# Editing a minibinder against a Nocardia DUF4254 protein

The binder covered a mostly helical surface of a DUF4254 domain-containing protein from Nocardia. Nonpolar side chains surround a tryptophan there, with an acidic patch and loops at the margins. All structures and binding effects described here came from computation, not measurement.

Target sequence: MPALSVNLPFSLDRTVTSPLAWPSDDELLVAIAGIHVGEHRLCQLANELGQLHDQLLAYDLARPDDPQTEDASPRAEIDWRRDELIFEIDVWVAERAPIPHRNAGLHTETIGAVIDRLAQTQTHASHLLMTLDAADPRVHAAWSHLAELANGYTDLTADILARSRRLPTRKDHR

Starting binder, 63 residues: MIEYLEKLAELLISFLKHGEPSDGVFKFLFRFFPYIAENAKDKEEVKKIIERFEEAFEEKVEE

A model of the two together, with the target as the first chain:
């Protein structure tokens, strides 16, 4: 591993605390939008989720009265790819998250599911922002919802790093 | 990118004028906009957008 050797050969912070450098909600959201992805693995996976949600949005905007030659199979393929990305995020997290305290509260969703919902919500909010007047109540509602989810992600990751929250493990991803 | 930032600035101004998003929503948007601006390539256009936002913010304070 020649790149590890020069300045940080066996940094305990790099080998043990990599999960402590989780991306902020801002870093995830700019990655989802494709504005800046950086090198963090979760941001790269979030960027892929953003691309899939762009495809879903484009597909949903193609109304049924346009092409009757298509069925629900393309959405199902996108959903399967989303599930694969969600699983990959959850594997990454499971390998790196600190062990929660036995009294830690259970969160109902995995990090992969949370990031997927962020991607879905941001894609929708950004579409409305770019197509409607900024004063439109639909734009305000969408961006308020996105902000609530982003704050929820921030609170969840802080609790996980403090070992006060547990994530579902071995959930049925089938 | 520049159009997205312009629309975000307009959104922030609209939130200021309508007056009642939760503190959490304001804090997120006020954090998110500068973060995107820091990652933009065209720094001069970004600077112009920020100046327009600051002017609108000052007008809100004076009302």
């Amino acid at each position: 591993m020649p790149a590890l050797s020069v300045n940080l050969p066996f940094s305990l912070d790099r080998t043990v605390t990599s999960p402590l450098a989780w991306p902020s909600d801002d870093e995830l959201l700019v990655a989802i939008a494709g504005i800046h992805v950086g090198e963090h693995r979760l941001c790269q996976l979030a960027n892929e989720l953003g691309q899939l949600h762009d495809q879903l949005l484009a597909y949903d905007l193609a109304r049924p009265d346009d092409p009757q030659t298509e069925d629900a199979s393309p959405r199902a393929e996108i959903d399967w790819r989303r599930d694969e990305l969600i699983f990959e995020i959850d594997v990454w997290v499971a390998e790196r998250a600190p062990i929660p305290h036995r009294n830690a509260g259970l969160h109902t969703e995995t990090i992969g599911a949370v990031i997927d919902r962020l991607a879905q919500t941001q894609t929708h909010a950004s579409h409305l922002l770019m197509t409607l007047d900024a004063a439109d109540p639909r734009v305000h509602a969408a961006w308020s919802h996105l902000a609530e989810l982003a704050n929820g992600y921030t609170d969840l990751t802080a609790d996980i790093l403090a070992r006060s929250r547990r994530l579902p493990t071995r959930k049925d991803h089938r | 990118m520049i159009e997205y930032l312009e629309k975000l600035a307009e959104l922030l101004i609209s939130f200021l004028k309508h007056g009642e998003p939760s503190d959490g929503v304001f804090k997120f948007l006020f954090r998110f906009f500068p973060y995107i601006a820091e990652n933009a390539k065209d720094k001069e256009e970004v600077k112009k957008i920020i100046e327009r936002f600051e002017e609108a913010f000052e007008e809100k304070v004076e009302e």

Binder helix 1 lay along target L129, M130, H140 and W143, while helix 2 reached target D25, D26, L29 and A147. Each variant was compared with the working design, the best so far. Residues belong to the binder unless marked as the target's.

## 1. Y4L and F15Q

In helix 1, Y4 packed against target I35, S126, M130 and W143 and hydrogen-bonded to target S126, while F15 rested on target H140. The variant was predicted to be severely damaging. Q15 hydrogen-bonded to that histidine, but L4 only grazed target L129 and M130. Losing tyrosine's reach and hydroxyl was a plausible cause, though F15Q may have contributed.

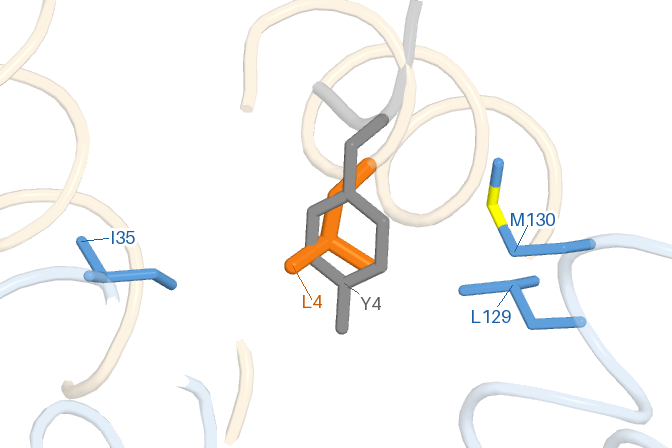
Y4L near target I35, L129 and M130, with the old side chain gray, the new one orange and target residues blue. Here and below, any dashes link polar atoms that lie close in one sampled model; the text goes by what most predictions agree on, which may be fewer bonds.

## 2. E10L and V25I

E10 in helix 1 brushed target A134, and V25 in helix 2 packed on target S144 and A147. The pair was predicted to be neutral and was not kept. L10 remained peripheral and I25 packed on target S144, so the added nonpolar surface apparently found little to cover.

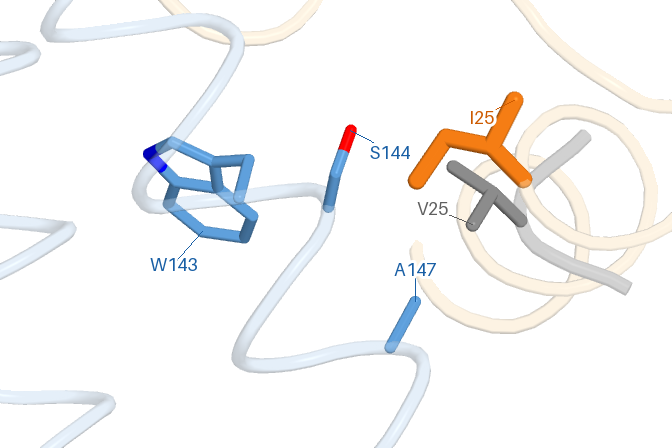
V25I beside target W143, S144 and A147.

## 3. F28I and N39F

Both sites were in helix 2, where F28 lay against target L29, A147 and A150 and N39 against target H36. This variant came out behind in the prediction. I28 traded target A150 for L146, and F39 still met the histidine. A branched side chain may have filled the space at 28 less well than a flat ring.

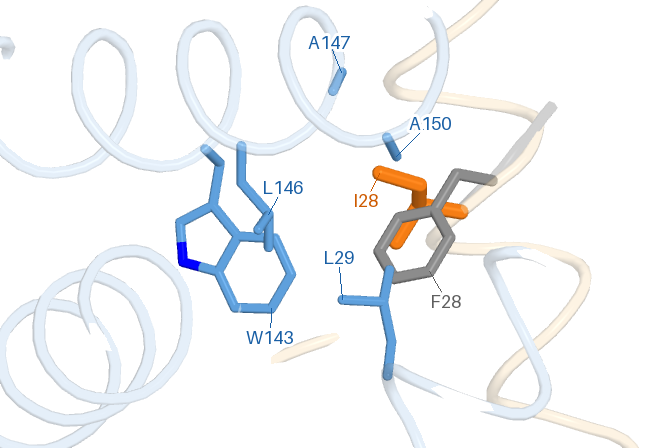
F28I among target L29, W143, L146, A147 and A150.

## 4. E3D and L11E

Along helix 1, E3 touched target M130 and L11 packed on target L129 and W143. The edits were predicted to impair binding severely, and the binder could no longer be placed reliably. The likeliest explanation was the cost of stripping water from a carboxylate to set it against nonpolar residues at 11.

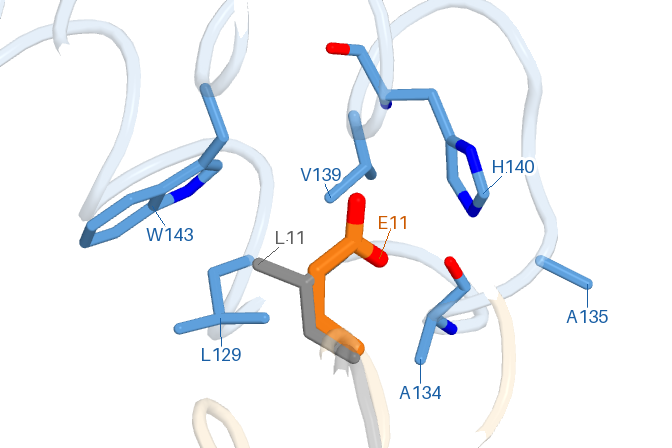
L11E overlaid on the earlier pose, near target L129, V139, H140 and W143.

## 5. K7R and I36V

K7 in helix 1 lay across target L129 and M130 and hydrogen-bonded to the backbone of target L132. I36 in helix 2 touched target I35. Together the edits were predicted to improve binding, and both entered the working design. V36 kept its contact, while R7 added a hydrogen bond to the backbone of target L129. Arginine's branched head suits carbonyls exposed at a helix end, although its share of the gain was not isolated.

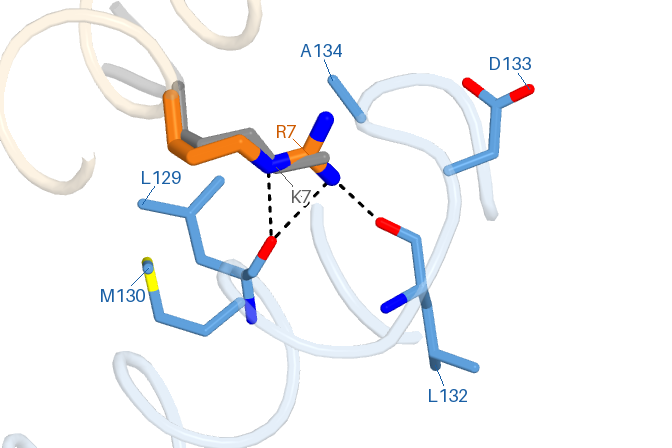
K7R beside target L129, M130 and L132.

## 6. E3R and L11K

E3 still rested on target M130, and L11 on target L129 and W143. The variant was inferior by the score. The binder shifted, R3 barely reached the methionine, and K11 moved to target A134 and V139, hydrogen-bonding to the alanine's backbone. That bond probably did not repay the loss of leucine's nonpolar packing.

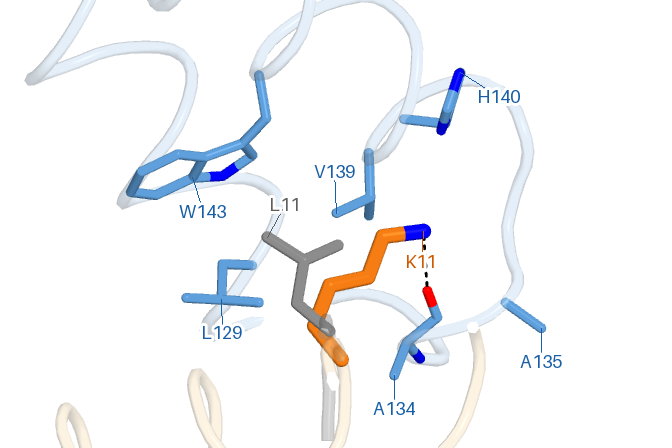
L11K near target L129, A134, V139 and W143.

## 7. R31Q and Y35F

In helix 2, R31 formed salt bridges with target D25 and D26, and Y35 packed on target D26, E27 and V30. The changes were predicted to be tolerated, without a gain, and were set aside. Q31 gave up the bridges, while F35 kept the packing and also reached target R14. Neither the charge nor the hydroxyl seemed essential, perhaps because water competes for such polar partners.

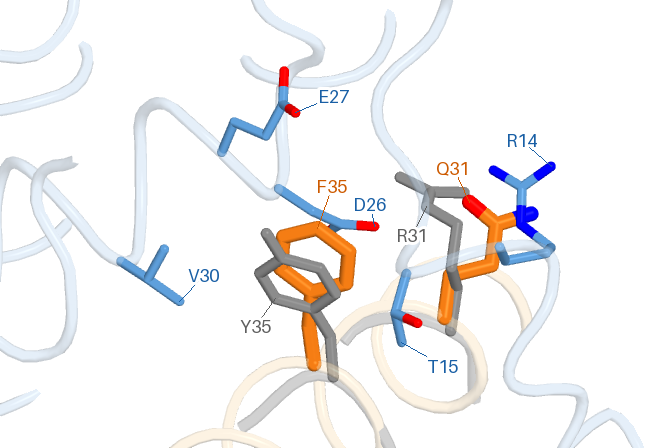
Y35F and R31Q near target R14, D26, E27 and V30.

## 8. F15L and N39V

F15 sat against target H140 and N39 against target H36. The variant came out level in the prediction, leaving the working design unchanged. L15 and V39 each retained their histidine partner, suggesting that aliphatic side chains could serve at both sites.

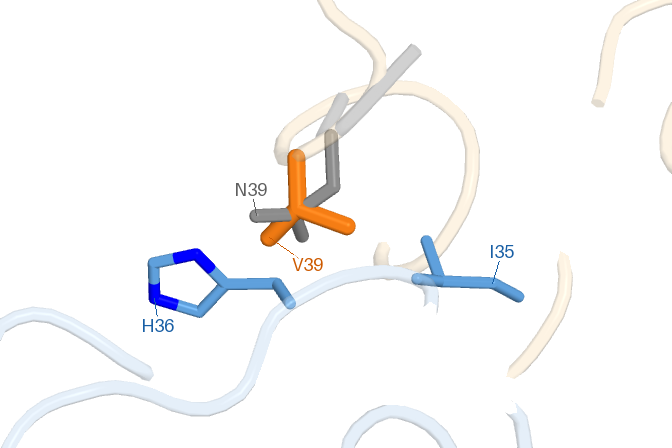
N39V beside target I35 and H36.

## 9. R7Q and V25T

R7 hydrogen-bonded to the backbone of target L129 and L132 and packed on target L129 and M130. V25 touched target S144 and A147. These edits were predicted to be neutral and were not adopted. T25, shaped much like valine, kept the same neighbors. Q7 preserved the packing without the hydrogen bonds, which cautioned against crediting those bonds alone for the gain in variant 5.

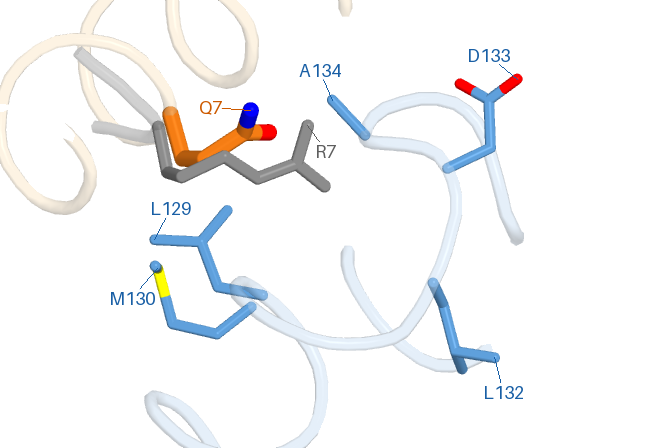
R7Q near target L129, M130 and L132.

## 10. R7Y and R31L

R7 bonded to the target backbone at L129 and L132, and R31 paired with target D25 and D26. The combination was predicted to be deleterious. Y7 kept only the packing on target L129 and M130, and L31 scarcely touched target D26. Since glutamine had been tolerated at each site, the trouble may have been placing hydrophobic groups beside polar atoms, or losing both arginines at once.

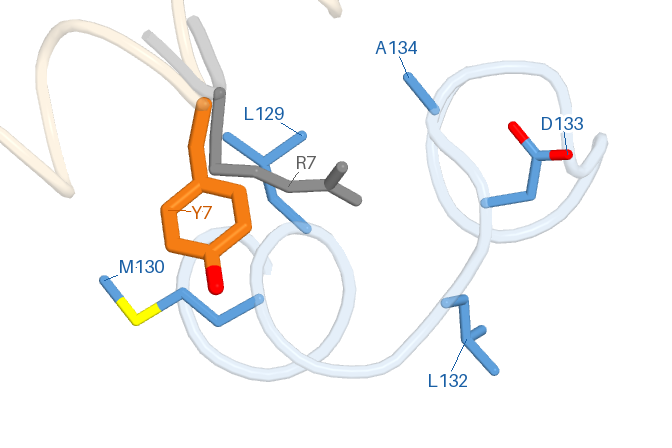
R7Y near target L129, M130 and L132.

## 11. Y35K and N39V

Y35 covered target D26, E27 and V30, and N39 touched target H36. This variant came out ahead in the prediction and became the working design. K35 and V39 kept those partners, while R31 exchanged its bridge to target D26 for a hydrogen bond to target N151. Lysine plausibly complemented the acidic patch, though it formed no salt bridge. N39V had brought no gain alongside F15L, which hinted at a role for K35 without proving it.

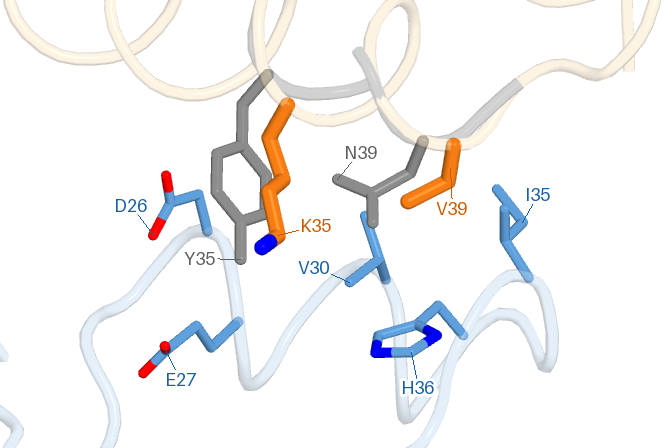
Y35K and N39V along target D26, E27, V30, I35 and H36.

## 12. L11I and F28E

L11 packed on target L129 and W143, and F28 now nestled among target L29, W143, L146, A147 and A150. The variant was far inferior by the score. I11 kept its partners and added target V139, but E28 retained only target A147 and sat near the like charge of target D25. Lost nonpolar packing and repulsion at 28 probably did most of the harm.

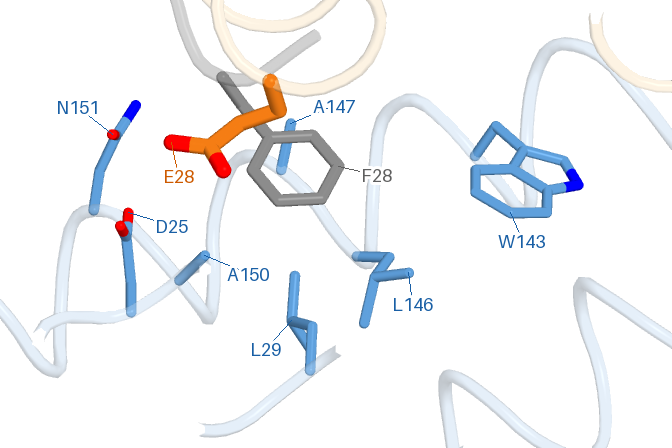
F28E near target D25, L29, W143 and A147.

## 13. L11F and K35M

L11 lay on target L129 and W143, and K35 on target D26, E27 and V30. The pair was predicted to impair binding. F11 extended to target V139 and H140, but F28 lost touch with target W143 and L146. M35 kept lysine's partners without its charge. Either crowding by the ring or poorer charge complementarity could have been responsible.

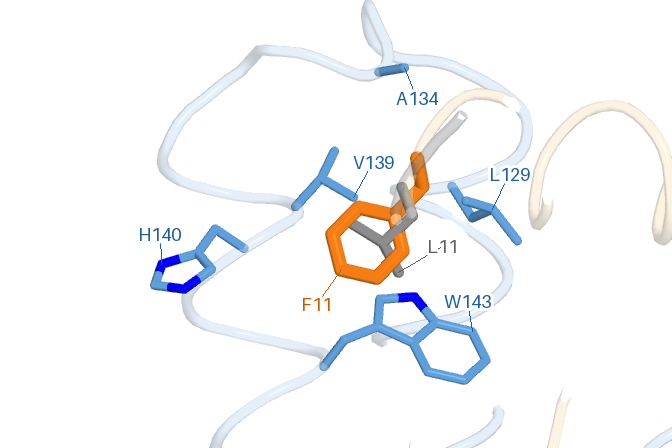
L11F among target L129, V139, H140 and W143.

## 14. Y4D and R31L

Y4 packed on target I35, S126 and M130 and hydrogen-bonded to the serine. R31 bridged to target D25 and bonded to target N151. The edits were predicted to be highly deleterious, and no dependable binding arrangement emerged. A short, charged aspartate was unlikely to replace tyrosine's packing, although R31L had also featured in an earlier setback.

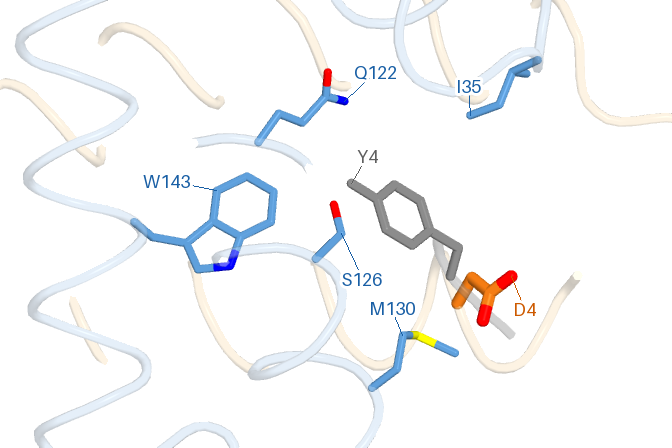
Y4D overlaid on the earlier pose, near target I35, S126, M130 and W143.

## 15. F15L and L29V

F15 touched target H140 and W143, and L29 in helix 2 also packed on that tryptophan. The variant was predicted to be advantageous, and both edits were carried forward. L15 kept the histidine and V29 only skimmed the tryptophan, while H18 gained target H140 and V25 gained target W143. Smaller side chains may have let the helices settle differently, but the contacts did not clearly explain the gain.

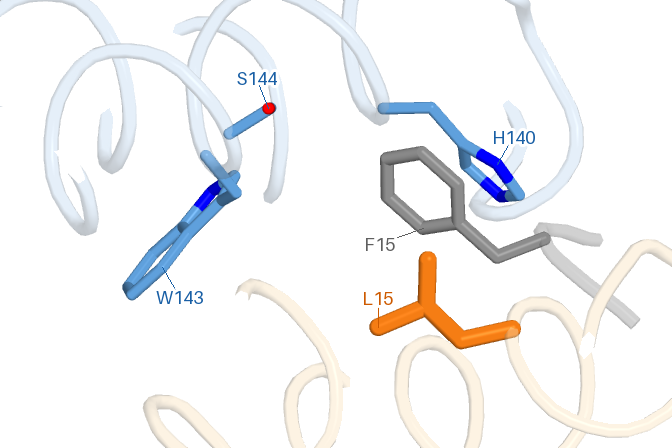
F15L beside target H140, W143 and S144.

## 16. R31K and V39I

R31 again bridged to target D25 and D26, and V39 packed on target I35 and H36. The variant was neither superior nor inferior by the score and was not retained. K31 kept the bridges, and I39 additionally reached target V30. Both swaps preserved the local chemistry, which probably explained the small effect.

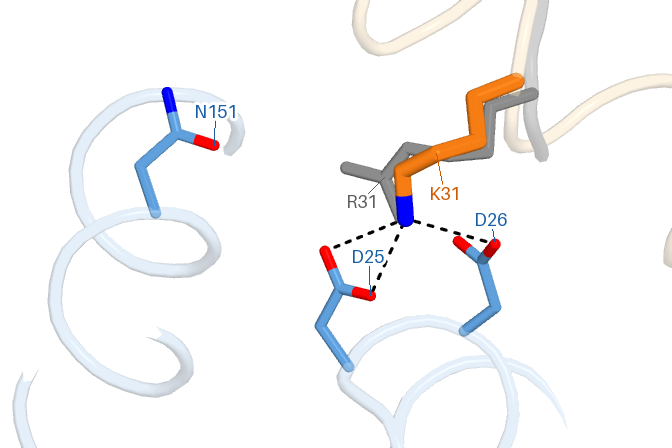
R31K near target D25, D26 and N151.

## 17. H18S and K43L

H18 in helix 1 packed on target H140, whereas K43 in helix 3 had no persistent contact. The variant came out behind in the prediction. S18 hardly reached the histidine, and L43 also made no lasting contact. Lost packing at 18 was the simplest explanation, though an effect of K43L on the binder's own fold remained possible.

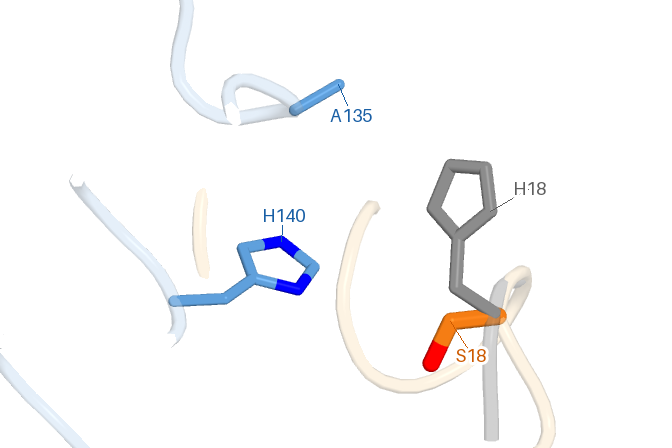
H18S near target A135 and H140.

## 18. P21E and F32Y

P21, in a loop, had no regular partner on the target, while F32 in helix 2 packed on target L29, V30 and W143. The edits were predicted to be tolerated but no better, and were left out. E21 made no stable contact. Y32 kept the packing and hydrogen-bonded to target Q122, a gain perhaps offset by the cost of dehydrating its hydroxyl.

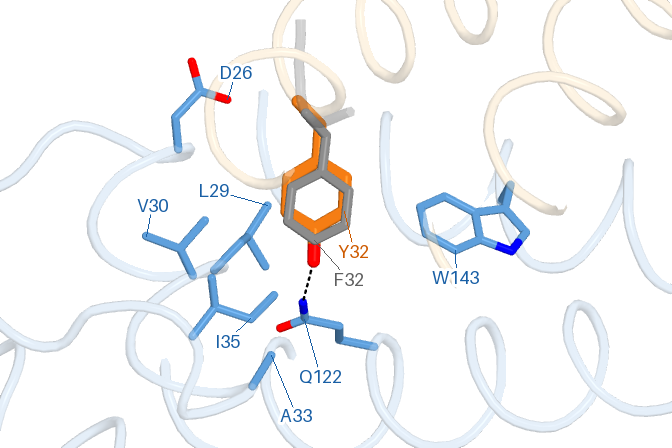
F32Y among target L29, V30, Q122 and W143.

## The final design and the target's preferences

Variant 15 was the best overall, carrying K7R, F15L, L29V, Y35K, I36V and N39V. It came out far ahead of the start in the prediction, with a confidently modelled interface.

Final binder: MIEYLERLAELLISLLKHGEPSDGVFKFVFRFFPKVAEVAKDKEEVKKIIERFEEAFEEKVEE

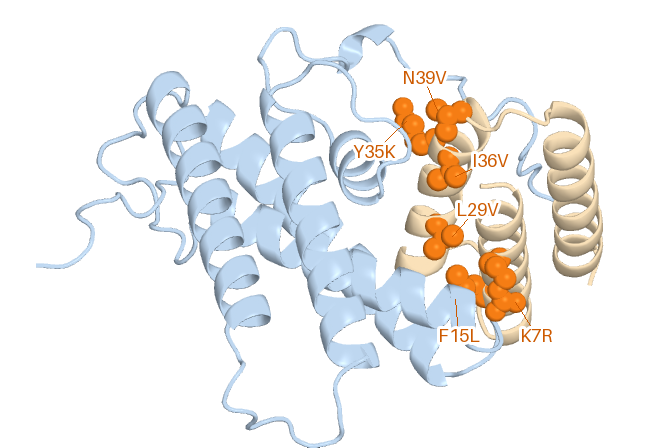
The final complex, with the target pale blue, the binder pale orange and the changed side chains as orange spheres.

Because edits came in pairs, preferences at single positions remained inferences. The predictions favored nonpolar cover around target W143: L8 and L11 toward target L129, and aromatic rings at 28 and 32 toward target L29. They also favored tyrosine at 4, packed between target I35 and M130 and bonded to target S126. Leucine at 15 and histidine at 18 suited target H140, with valines at 25, 29, 36 and 39 completing helix 2's face.

At the margins, the predictions favored long polar side chains: arginine or glutamine at 7 by the target backbone near L132, arginine, lysine or glutamine at 31 by target D25 and D26, and lysine at 35. They argued against charge at 11, acids at 4 or 28, replacing the rings at 4 or 28 with aliphatic groups, and making 7 and 31 hydrophobic together. Extra bulk or an added hydrogen bond did not reliably improve predicted binding.